Reading an antibody interface with the toxin CcdB

The starting design is an antibody Fv modelled against CcdB, a bacterial toxin that poisons DNA gyrase. All structures and binding outcomes here come from computation, and none has been measured.

Target: MSQFAVYKNRDRASAKRFPYLLDVQHDFLSSLATRMVIPLGLKTTSSLAEQERLILSFKIEEHEVLLMTPQMAGVTLSQLGEQVDDLGYCRDDIVGAMDFLLFGY

Starting design: VH: QVELVQSGAEVKKPGESLKISCKGSGYTSFVDFAGWVRQAPGKGLEWMGEIYISDGSTEYSPSFQGQVTISADKSISTAYLQWSSLKASDTAMYYCARTLESNKLFEYWGQGTLVTVSS VL: DIALTQPASVSGSPGQSITISCTGTSSDPRFMNYVSWYQQHPGKAPKLMIYEVNKRPSGVSNRFSGSKSGNTASLTISGLQAEDEADYYCSSYSSSTLLEVFGGGTKLTVL

A model of the two together, with the target as the first chain:
């Protein structure tokens, strides 16, 4: 597990809505029983639209997805499936989205 | 139209191996979970475990951990249930069930595969 | 571990309403949030009747309804008909552990 890794969602109850989970938890905190994640929803079926600074879009595997920043949540380690990508190169944008959500800047 | 077709009935002896299958068709979803459910003769349903077909990850009921192997071939939308050494107590109907609508969990079921293990 | 308890049998007459209970042994209040109900006729695969406690799939009669209170979920069948005679199973799923369990099943007899 590492910060900005993208995992498949193993939770059968939510995987169609959120097929991927973006790990945003710092690596110093990897001994916790949970990870803080932002779900990635399919752009075509998500309830949110792309929005500057807050709802970002990425391509994961062959799918366009949205960073569902307002849906940030803690998940158990068992809910994290296969790692399929790493968005570390988007660190500043992702951190900016979390800062905007939490602090309004 | 979603269709789940399981492999045919099996008559086996104790100690033999077996691999049964469940093929899905008639849908286009990259979210595809397959569960295996046992029903011994005259008994209730027992969840054995599941596989997320897209990445091959599995979860087993504690009662079945180490007793069976669940696997998949995502290129043909097929899940498998496998025993290395059958016992007479493995005699049961085995259903596969699929989750293609996450909020509906096991909406789709195969026809079942009857496995009979007797000496 | 976690178990679901159902009555072994229930019965009713055509036109009546009946209720089948499903009680979880866990003290976790979230355990019963994913209760599903399945109908199984003899020799047939189970059919999903209710999911997420009280939601019906497309094509399931509105005579079937679900509810919960505390650790007990209920399936209610109103306007009972002969074809409702079947075995009924509850199940519960946990998102945090990815595990599922079935209840022991309830045989419904229509007299």
């Amino acid at each position: 597990m590492s910060q900005f890794a993208v995992y498949k969602n193993r939770d059968r109850a939510s995987a169609k809505r959120f097929p991927y989970l973006l790990d945003v938890q710092h690596d110093f905190l990897s001994s916790l029983a949970t990870r803080m994640v932002i779900p990635l929803g399919l752009k075509t079926t998500s309830s949110l639209a792309e929005q500057e600074r807050l709802i970002l879009s990425f391509k994961i595997e062959e799918h366009e997805v949205l960073l569902m920043t307002p849906q940030m949540a803690g998940v158990t380690l068992s809910q994290l499936g296969e790692q399929v990508d790493d968005l570390g190169y988007c660190r500043d944008d992702i951190v900016g989205a979390m800062d905007f959500l939490l602090f309004g800047y | 139209q979603v269709e789940l077709v399981q492999s045919g009935a099996e008559v086996k002896k104790p100690g033999e191996s077996l691999k049964i299958s469940c093929k899905g068709s008639g849908y286009t979803s990259f979210v595809d979970f397959a569960g295996w459910v046992r029903q011994a003769p005259g008994k209730g349903l027992e969840w054995m475990g599941e596989i997320y077909i897209s990445d091959g990850s599995t979860e087993y009921s504690p009662s079945f951990q180490g007793q069976v192997t669940i696997s998949a071939d995502k290129s043909i939308s097929t899940a498998y249930l496998q025993w290395s050494s059958l016992k007479a107590s493995d005699t049961a109907m085995y259903y596969c069930a699929r989750t293609l609508e996450s909020n509906k969990l096991f909406e789709y079921w195969g026809q079942g595969t009857l496995v009979t293990v007797s000496s | 571990d976690i178990a679901l308890t159902q009555p072994a049998s229930v019965s009713g007459s055509p036109g009546q309403s009946i209720t089948i209970s499903c009680t979880g042994t866990s003290s976790d209040p979230r355990f019963m949030n994913y209760v599903s109900w399945y109908q199984q006729h003899p020799g047939k695969a189970p059919k999903l009747m209710i999911y997420e406690v009280n939601k019906r799939p497309s094509g399931v009669s509105n005579r079937f309804s679900g509810s919960k209170s505390g650790n007990t979920a209920s399936l209610t069948i109103s306007g009972l008909q002969a074809e409702d005679e079947a075995d009924y199973y509850c199940s519960s799923y946990s998102s945090s552990t990815l595990l599922e369990v079935f209840g022991g099943g309830t045989k419904l007899t229509v007299l």

Numbering runs sequentially along each chain, not by an antibody scheme. Binder residues are marked VH or VL, and unmarked residues belong to the target.

The Fv sits over the target loop from Asn9 to Ser14. Arg12 is surrounded by aromatic side chains and forms salt bridges with VH Glu50 and VL Glu100, while Arg10 lies against CDR-H2 and Asp11 takes hydrogen bonds from CDR-L3. On either side of the loop, Lys8 meets CDR-H2 and Lys16 pairs with VH Glu101. This design is the first running best, and mutations carry forward only when they improve on the running best.

What does VL S95T do, adding a methyl group beside a hydroxyl?

Prediction: Computed binding goes down. VL Ser95 hydrogen-bonds to Asp11, and the variant has no reliable pose. Threonine keeps a hydroxyl, so its branch may crowd the site or turn that hydroxyl away.

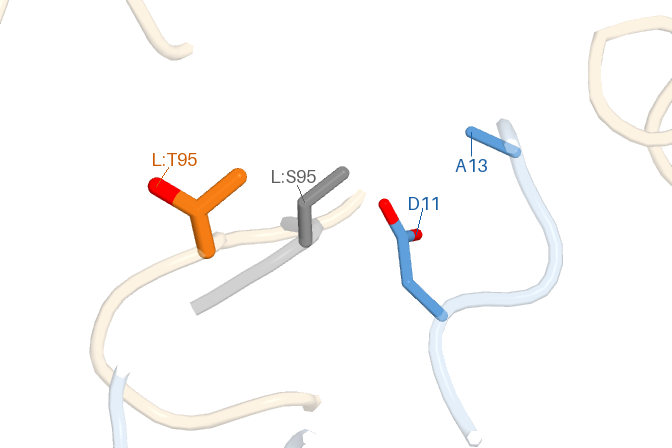
VL S95T is laid onto the earlier pose, with the old side chain gray, the new one orange, and target Asp11 and Ala13 blue. Each close-up shows one of several predicted models, with close polar atoms joined by dashes; the description keeps to bonds found in a majority of the models.

Can a ring replace an acid in VH E59Y?

Prediction: Computed binding goes down sharply. VH Glu59 forms a salt bridge with Arg10, which neutral tyrosine cannot do. The variant cannot be placed with confidence, so lost charge and added bulk both remain possible causes.

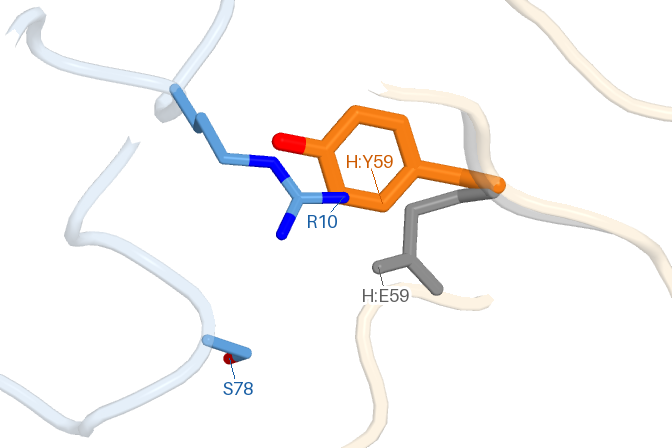
VH E59Y is overlaid on the earlier pose beside target Arg10 and Ser78.

How do VH S54P, VH L105N and VL Y93L fare together?

Prediction: They send computed binding far down, with no dependable pose. Before the change, the VH Ser54 backbone bonds to Lys8, VH Leu105 and VL Tyr93 rest against Arg12 and Ala13, and the tyrosine also bonds to Asp11 and the Arg12 backbone. Proline constrains the backbone, asparagine adds polarity and leucine lacks the hydroxyl, so any could contribute.

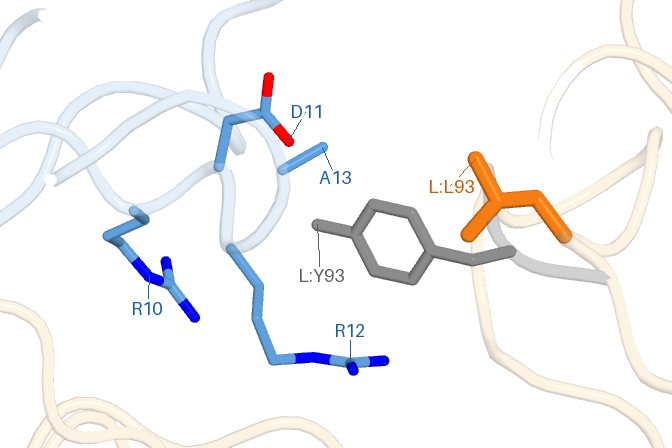
VL Y93L is overlaid on the earlier pose beside target Arg10 through Ala13.

What if VL L98Q makes a nonpolar side chain polar?

Prediction: Computed binding goes down. VL Leu98 in CDR-L3 lies against Arg10 and Ser78. Glutamine may cover that surface less well, though the variant's pose is too uncertain to tell.

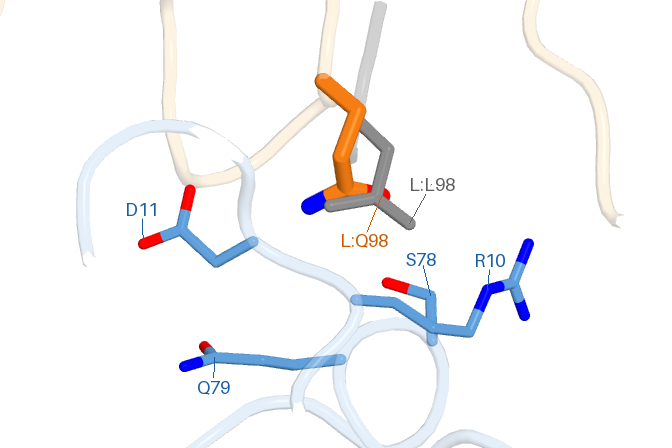
VL L98Q appears with target Arg10, Asp11, Ser78 and Gln79.

What comes of enlarging CDR-H1 side chains with VH F30W, V31L and F33W?

Prediction: The variant's computed binding goes down. VH Phe30 fits against Pro19, Leu42 and His63, VH Val31 against Ala15 and Lys16, and VH Phe33 against Arg10, Arg12 and Ala15. No clear pose emerges, but at least one replacement may be too large for its site.

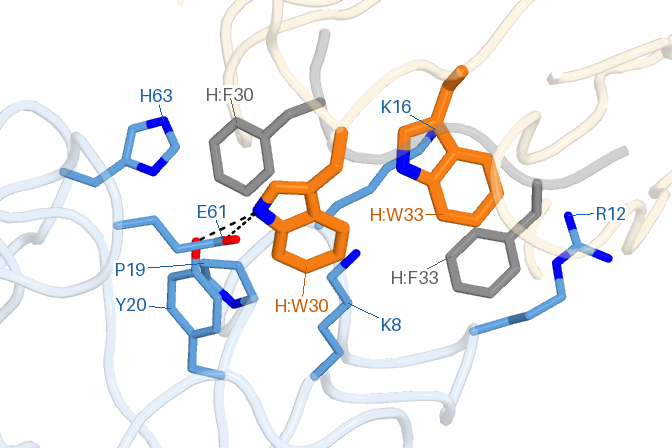
VH F30W and F33W are shown among target residues including Arg12, Pro19 and His63.

How about VH F30L, F33Y and S102R?

Prediction: Computed binding goes down steeply, and the pose is unresolved. Besides altering both phenylalanines, this removes VH Ser102, which hydrogen-bonds to the backbone at Arg12, Ala15 and Lys16. A long cation plausibly suits that basic stretch poorly, but its effect is not isolated.

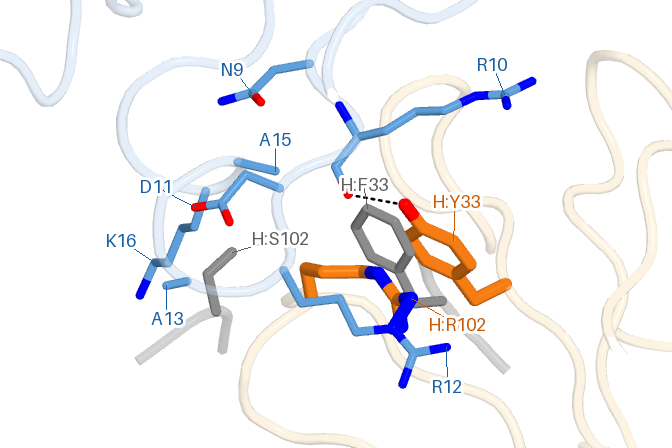
VH S102R and F33Y appear with target Asn9 through Ala13, Ala15 and Lys16.

What happens when VH S57G and L100G remove side chains from CDR-H2 and CDR-H3?

Prediction: Computed binding goes up sharply, making this the running best. VH Ser57 hydrogen-bonds to Arg10, whereas glycine only grazes it, and VH position 100 hardly reaches Lys16 before or after. Arg10 gains a salt bridge with VH Asp55 while losing its bonds to VH Thr58 and VH Glu59, and VH Asp55 sheds a close like-charge approach to Glu82. Extra room or flexibility may allow better charge pairing, though neither mutation can take the credit alone.

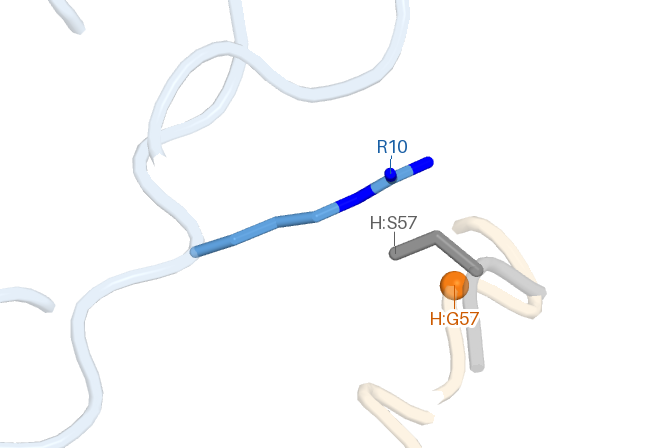
VH S57G is shown beside target Arg10.

Does lengthening an amide in CDR-H3 with VH N103Q matter?

Prediction: Computed binding holds about level. VH Asn103 only brushes Ala13 and Lys16. Glutamine settles against Lys16, but VL Tyr93 loses its hydrogen bond to Asp11, perhaps offsetting the new contact. The asparagine stays.

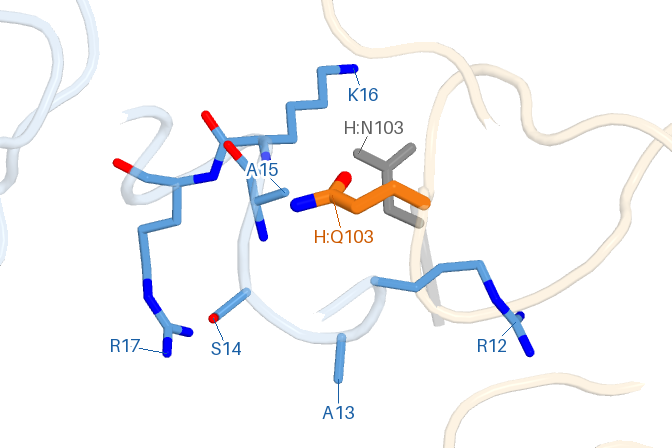
VH N103Q appears alongside target Arg12 through Arg17.

What does glutamine do in place of glycine in VH G57Q?

Prediction: It takes computed binding far down, leaving no trustworthy pose. VH Gly57 makes little contact with Arg10, so its value probably lies in the space it leaves or the backbone shape it permits.

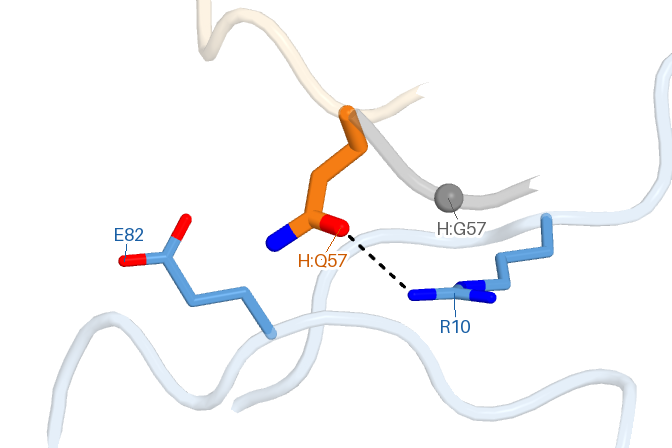
VH G57Q is shown with target Arg10 and Glu82.

What follows from shortening a CDR-L3 acid with VL E100D?

Prediction: Computed binding is essentially unchanged. Aspartate keeps the salt bridge to Arg12, although VH Glu50 loses some packing there. Charge seems to matter more than reach at this position, and the running best keeps glutamate.

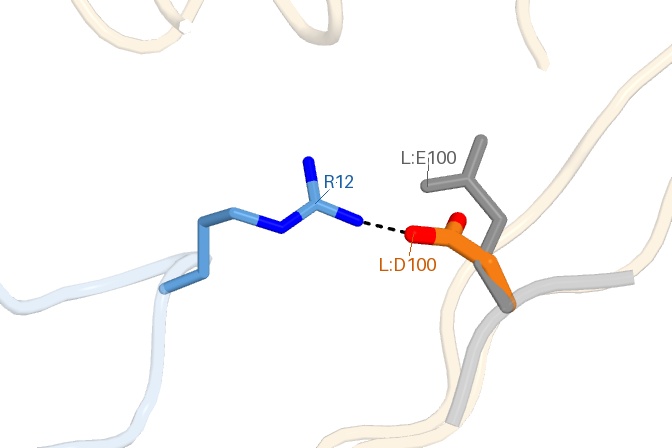
VL E100D is shown beside target Arg12.

Where do VH S54N, VH T99D and VL Y34S lead together?

Prediction: Computed binding goes up, and all three enter the running best. VH Asp99 makes a salt bridge with Arg12 where threonine only lay against it. VH Asn54 keeps a backbone bond to Lys8 and trades serine's side-chain bond for packing, while VL Ser34 gives up tyrosine's contact with Ala13. Elsewhere, VH Asn103 bonds to the Ala13 backbone, VL Leu98 meets Arg10, and VL Tyr93 loses its bond to Asp11. The new charge pair is a plausible cause, but it is not tested alone.

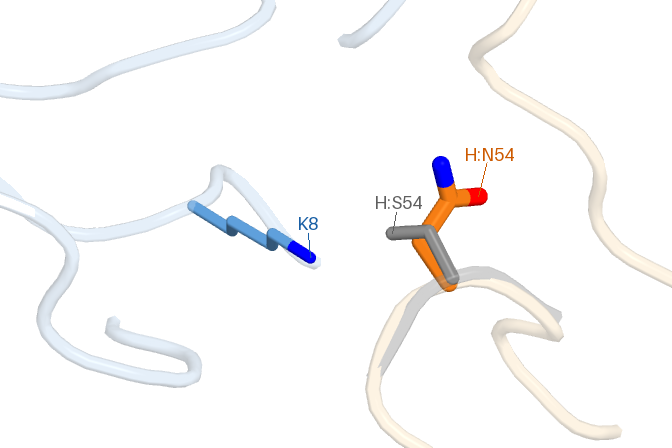
VH S54N is shown beside target Lys8.

What is the effect of VH N54S, VH L105A and VL L98P?

Prediction: This combination brings computed binding down. VH Ser54 hydrogen-bonds to Lys8, but VH Ala105 scarcely reaches Arg12, and VL Pro98 loses leucine's contacts with Arg10, Asp11, Ser78 and Gln79. VH Lys104 gains contacts with the target loop as VH Asn103 and VL Tyr93 lose bonds to its backbone. The missing leucine surfaces may be the cost.

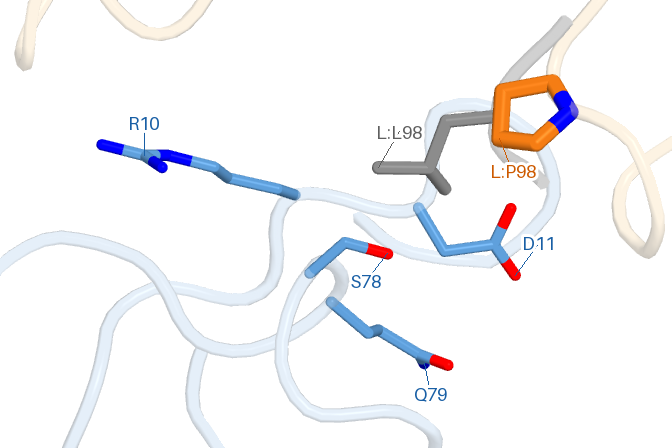
VL L98P appears with target Arg10, Asp11, Ser78 and Gln79.

How does CDR-L3 respond to a ring in VL S96Y?

Prediction: Computed binding stays about the same, so serine remains. The VL Ser96 backbone bonds to Thr76, whereas tyrosine merely skims Thr76, Ser78 and Gln79. This position appears to contribute little.

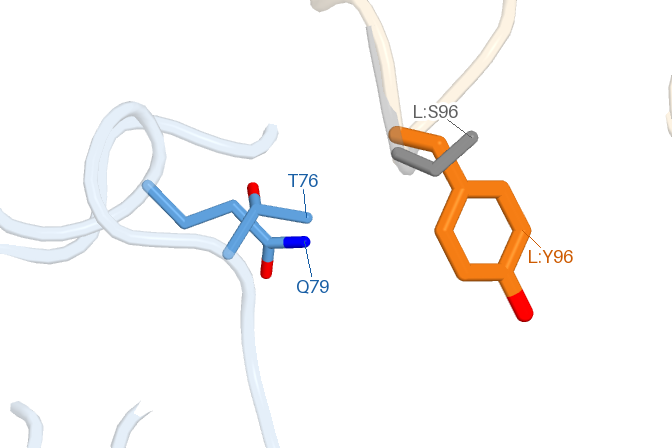
VL S96Y is shown with target Thr76 and Gln79.

What do VH G57R, VH E101D and VL Y93N add up to?

Prediction: Computed binding goes down a long way, and the variant has no settled pose. Arginine could bring bulk and like charge near Arg10, aspartate shortens the acid that pairs with Lys16, and asparagine removes the ring lying against Arg12 and Ala13. Their shares cannot be separated.

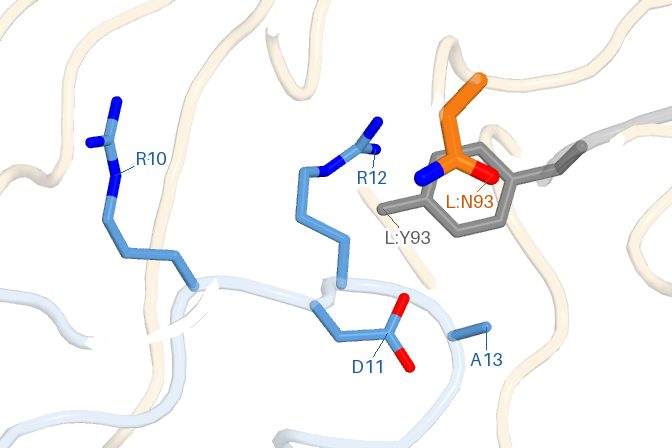
VL Y93N appears with target Arg10 through Ala13.

What if VH S29D adds an acid while VH E50R reverses a charge?

Prediction: The pair drives computed binding far down. VH Asp29 gains a salt bridge with Lys16, which serine hardly reached. However, VH Arg50 puts a positive charge beside Arg12 in place of a salt bridge, and VH Phe33 and VH Tyr52 lose contact surface with Arg10 and Lys8, respectively. Repulsion at the centre probably outweighs the new pairing.

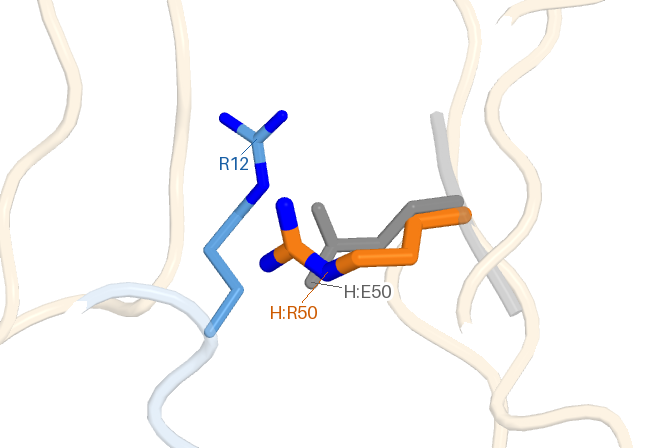
VH E50R is shown beside target Arg12.

What does VH N54S do on its own?

Prediction: Computed binding goes up, and this becomes the running best. Serine hydrogen-bonds to Lys8 through its side chain, replacing asparagine's packing and backbone bond, so a compact hydroxyl seems to suit that lysine. This suggests that the earlier gain with VH S54N came from VH T99D, VL Y34S or both, and that the earlier loss with VH N54S came from replacing one or both leucines.

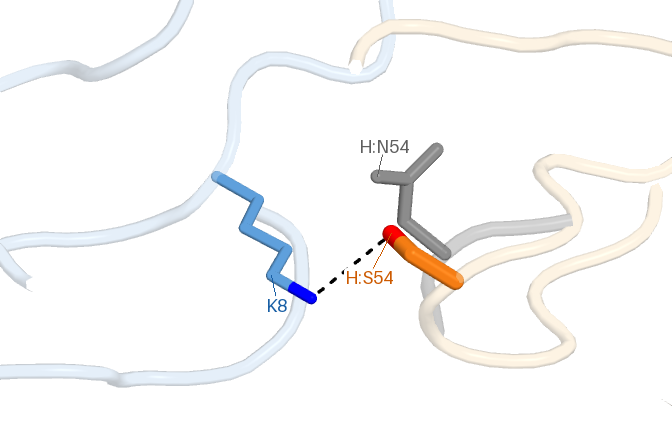
VH N54S is shown beside target Lys8.

How does the interface take VH E101W with VL Y93R?

Prediction: Computed binding goes down. VH Trp101 lies against Lys16 but forfeits the salt bridge. VL Arg93 pairs with Asp11, yet loses tyrosine's contacts with Arg12 and Ala13 and brings like charge close to Arg12. Either mutation could be responsible.

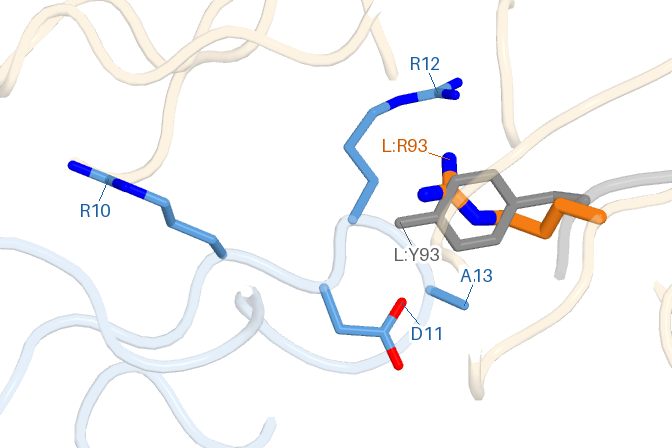
VL Y93R appears with target Arg10 through Ala13.

What results from pairing VH G57D with VL S95Y?

Prediction: Computed binding goes down sharply. VH Asp57 forms a salt bridge with Arg10, but VH Asp55 loses its own, along with its bond to the Glu82 backbone. VL Tyr95 also lacks serine's hydrogen bond to Asp11. The new acid may simply displace an existing partner, though the tyrosine could equally account for the drop.

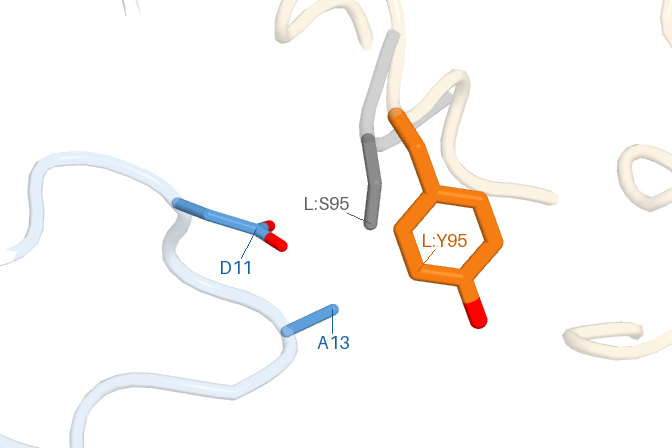
VL S95Y is shown with target Asp11 and Ala13.

The overall best is the variant made by VH N54S alone. It differs from the start by VH S57G, VH T99D, VH L100G and VL Y34S, with far better computed binding and a confidently modelled interface.

Final design: VH: QVELVQSGAEVKKPGESLKISCKGSGYTSFVDFAGWVRQAPGKGLEWMGEIYISDGGTEYSPSFQGQVTISADKSISTAYLQWSSLKASDTAMYYCARDGESNKLFEYWGQGTLVTVSS VL: DIALTQPASVSGSPGQSITISCTGTSSDPRFMNSVSWYQQHPGKAPKLMIYEVNKRPSGVSNRFSGSKSGNTASLTISGLQAEDEADYYCSSYSSSTLLEVFGGGTKLTVL

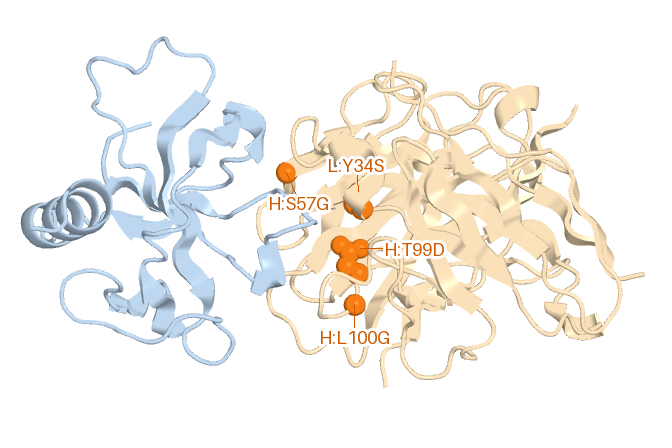
The final complex shows the target in pale blue and the binder in pale orange, with side chains that differ from the start as orange spheres.

The predictions favor a binder that surrounds Arg12 with acids at VH 50, VH 99 and VL 100, the last accepting either glutamate or aspartate. VH Phe33, VH Leu105, VH Phe106 and VL Tyr93 supply the nonpolar walls. Further out, they favor acids at VH 55 for Arg10 and VH 101 for Lys16, serines at VH 54 for Lys8 and VL 95 for Asp11, and glycine at VH 57. VH Phe30 covers the patch around Pro19, and VL Leu98 lies against Asp11 and Ser78.

They disfavor glutamine at VH 57 or VL 98, tyrosine at VH 59 and even a small branch at VL 95. With less certainty, since these mutations come in combinations, they also argue against positive charge near Arg12, bulkier CDR-H1 side chains and replacing VL Tyr93.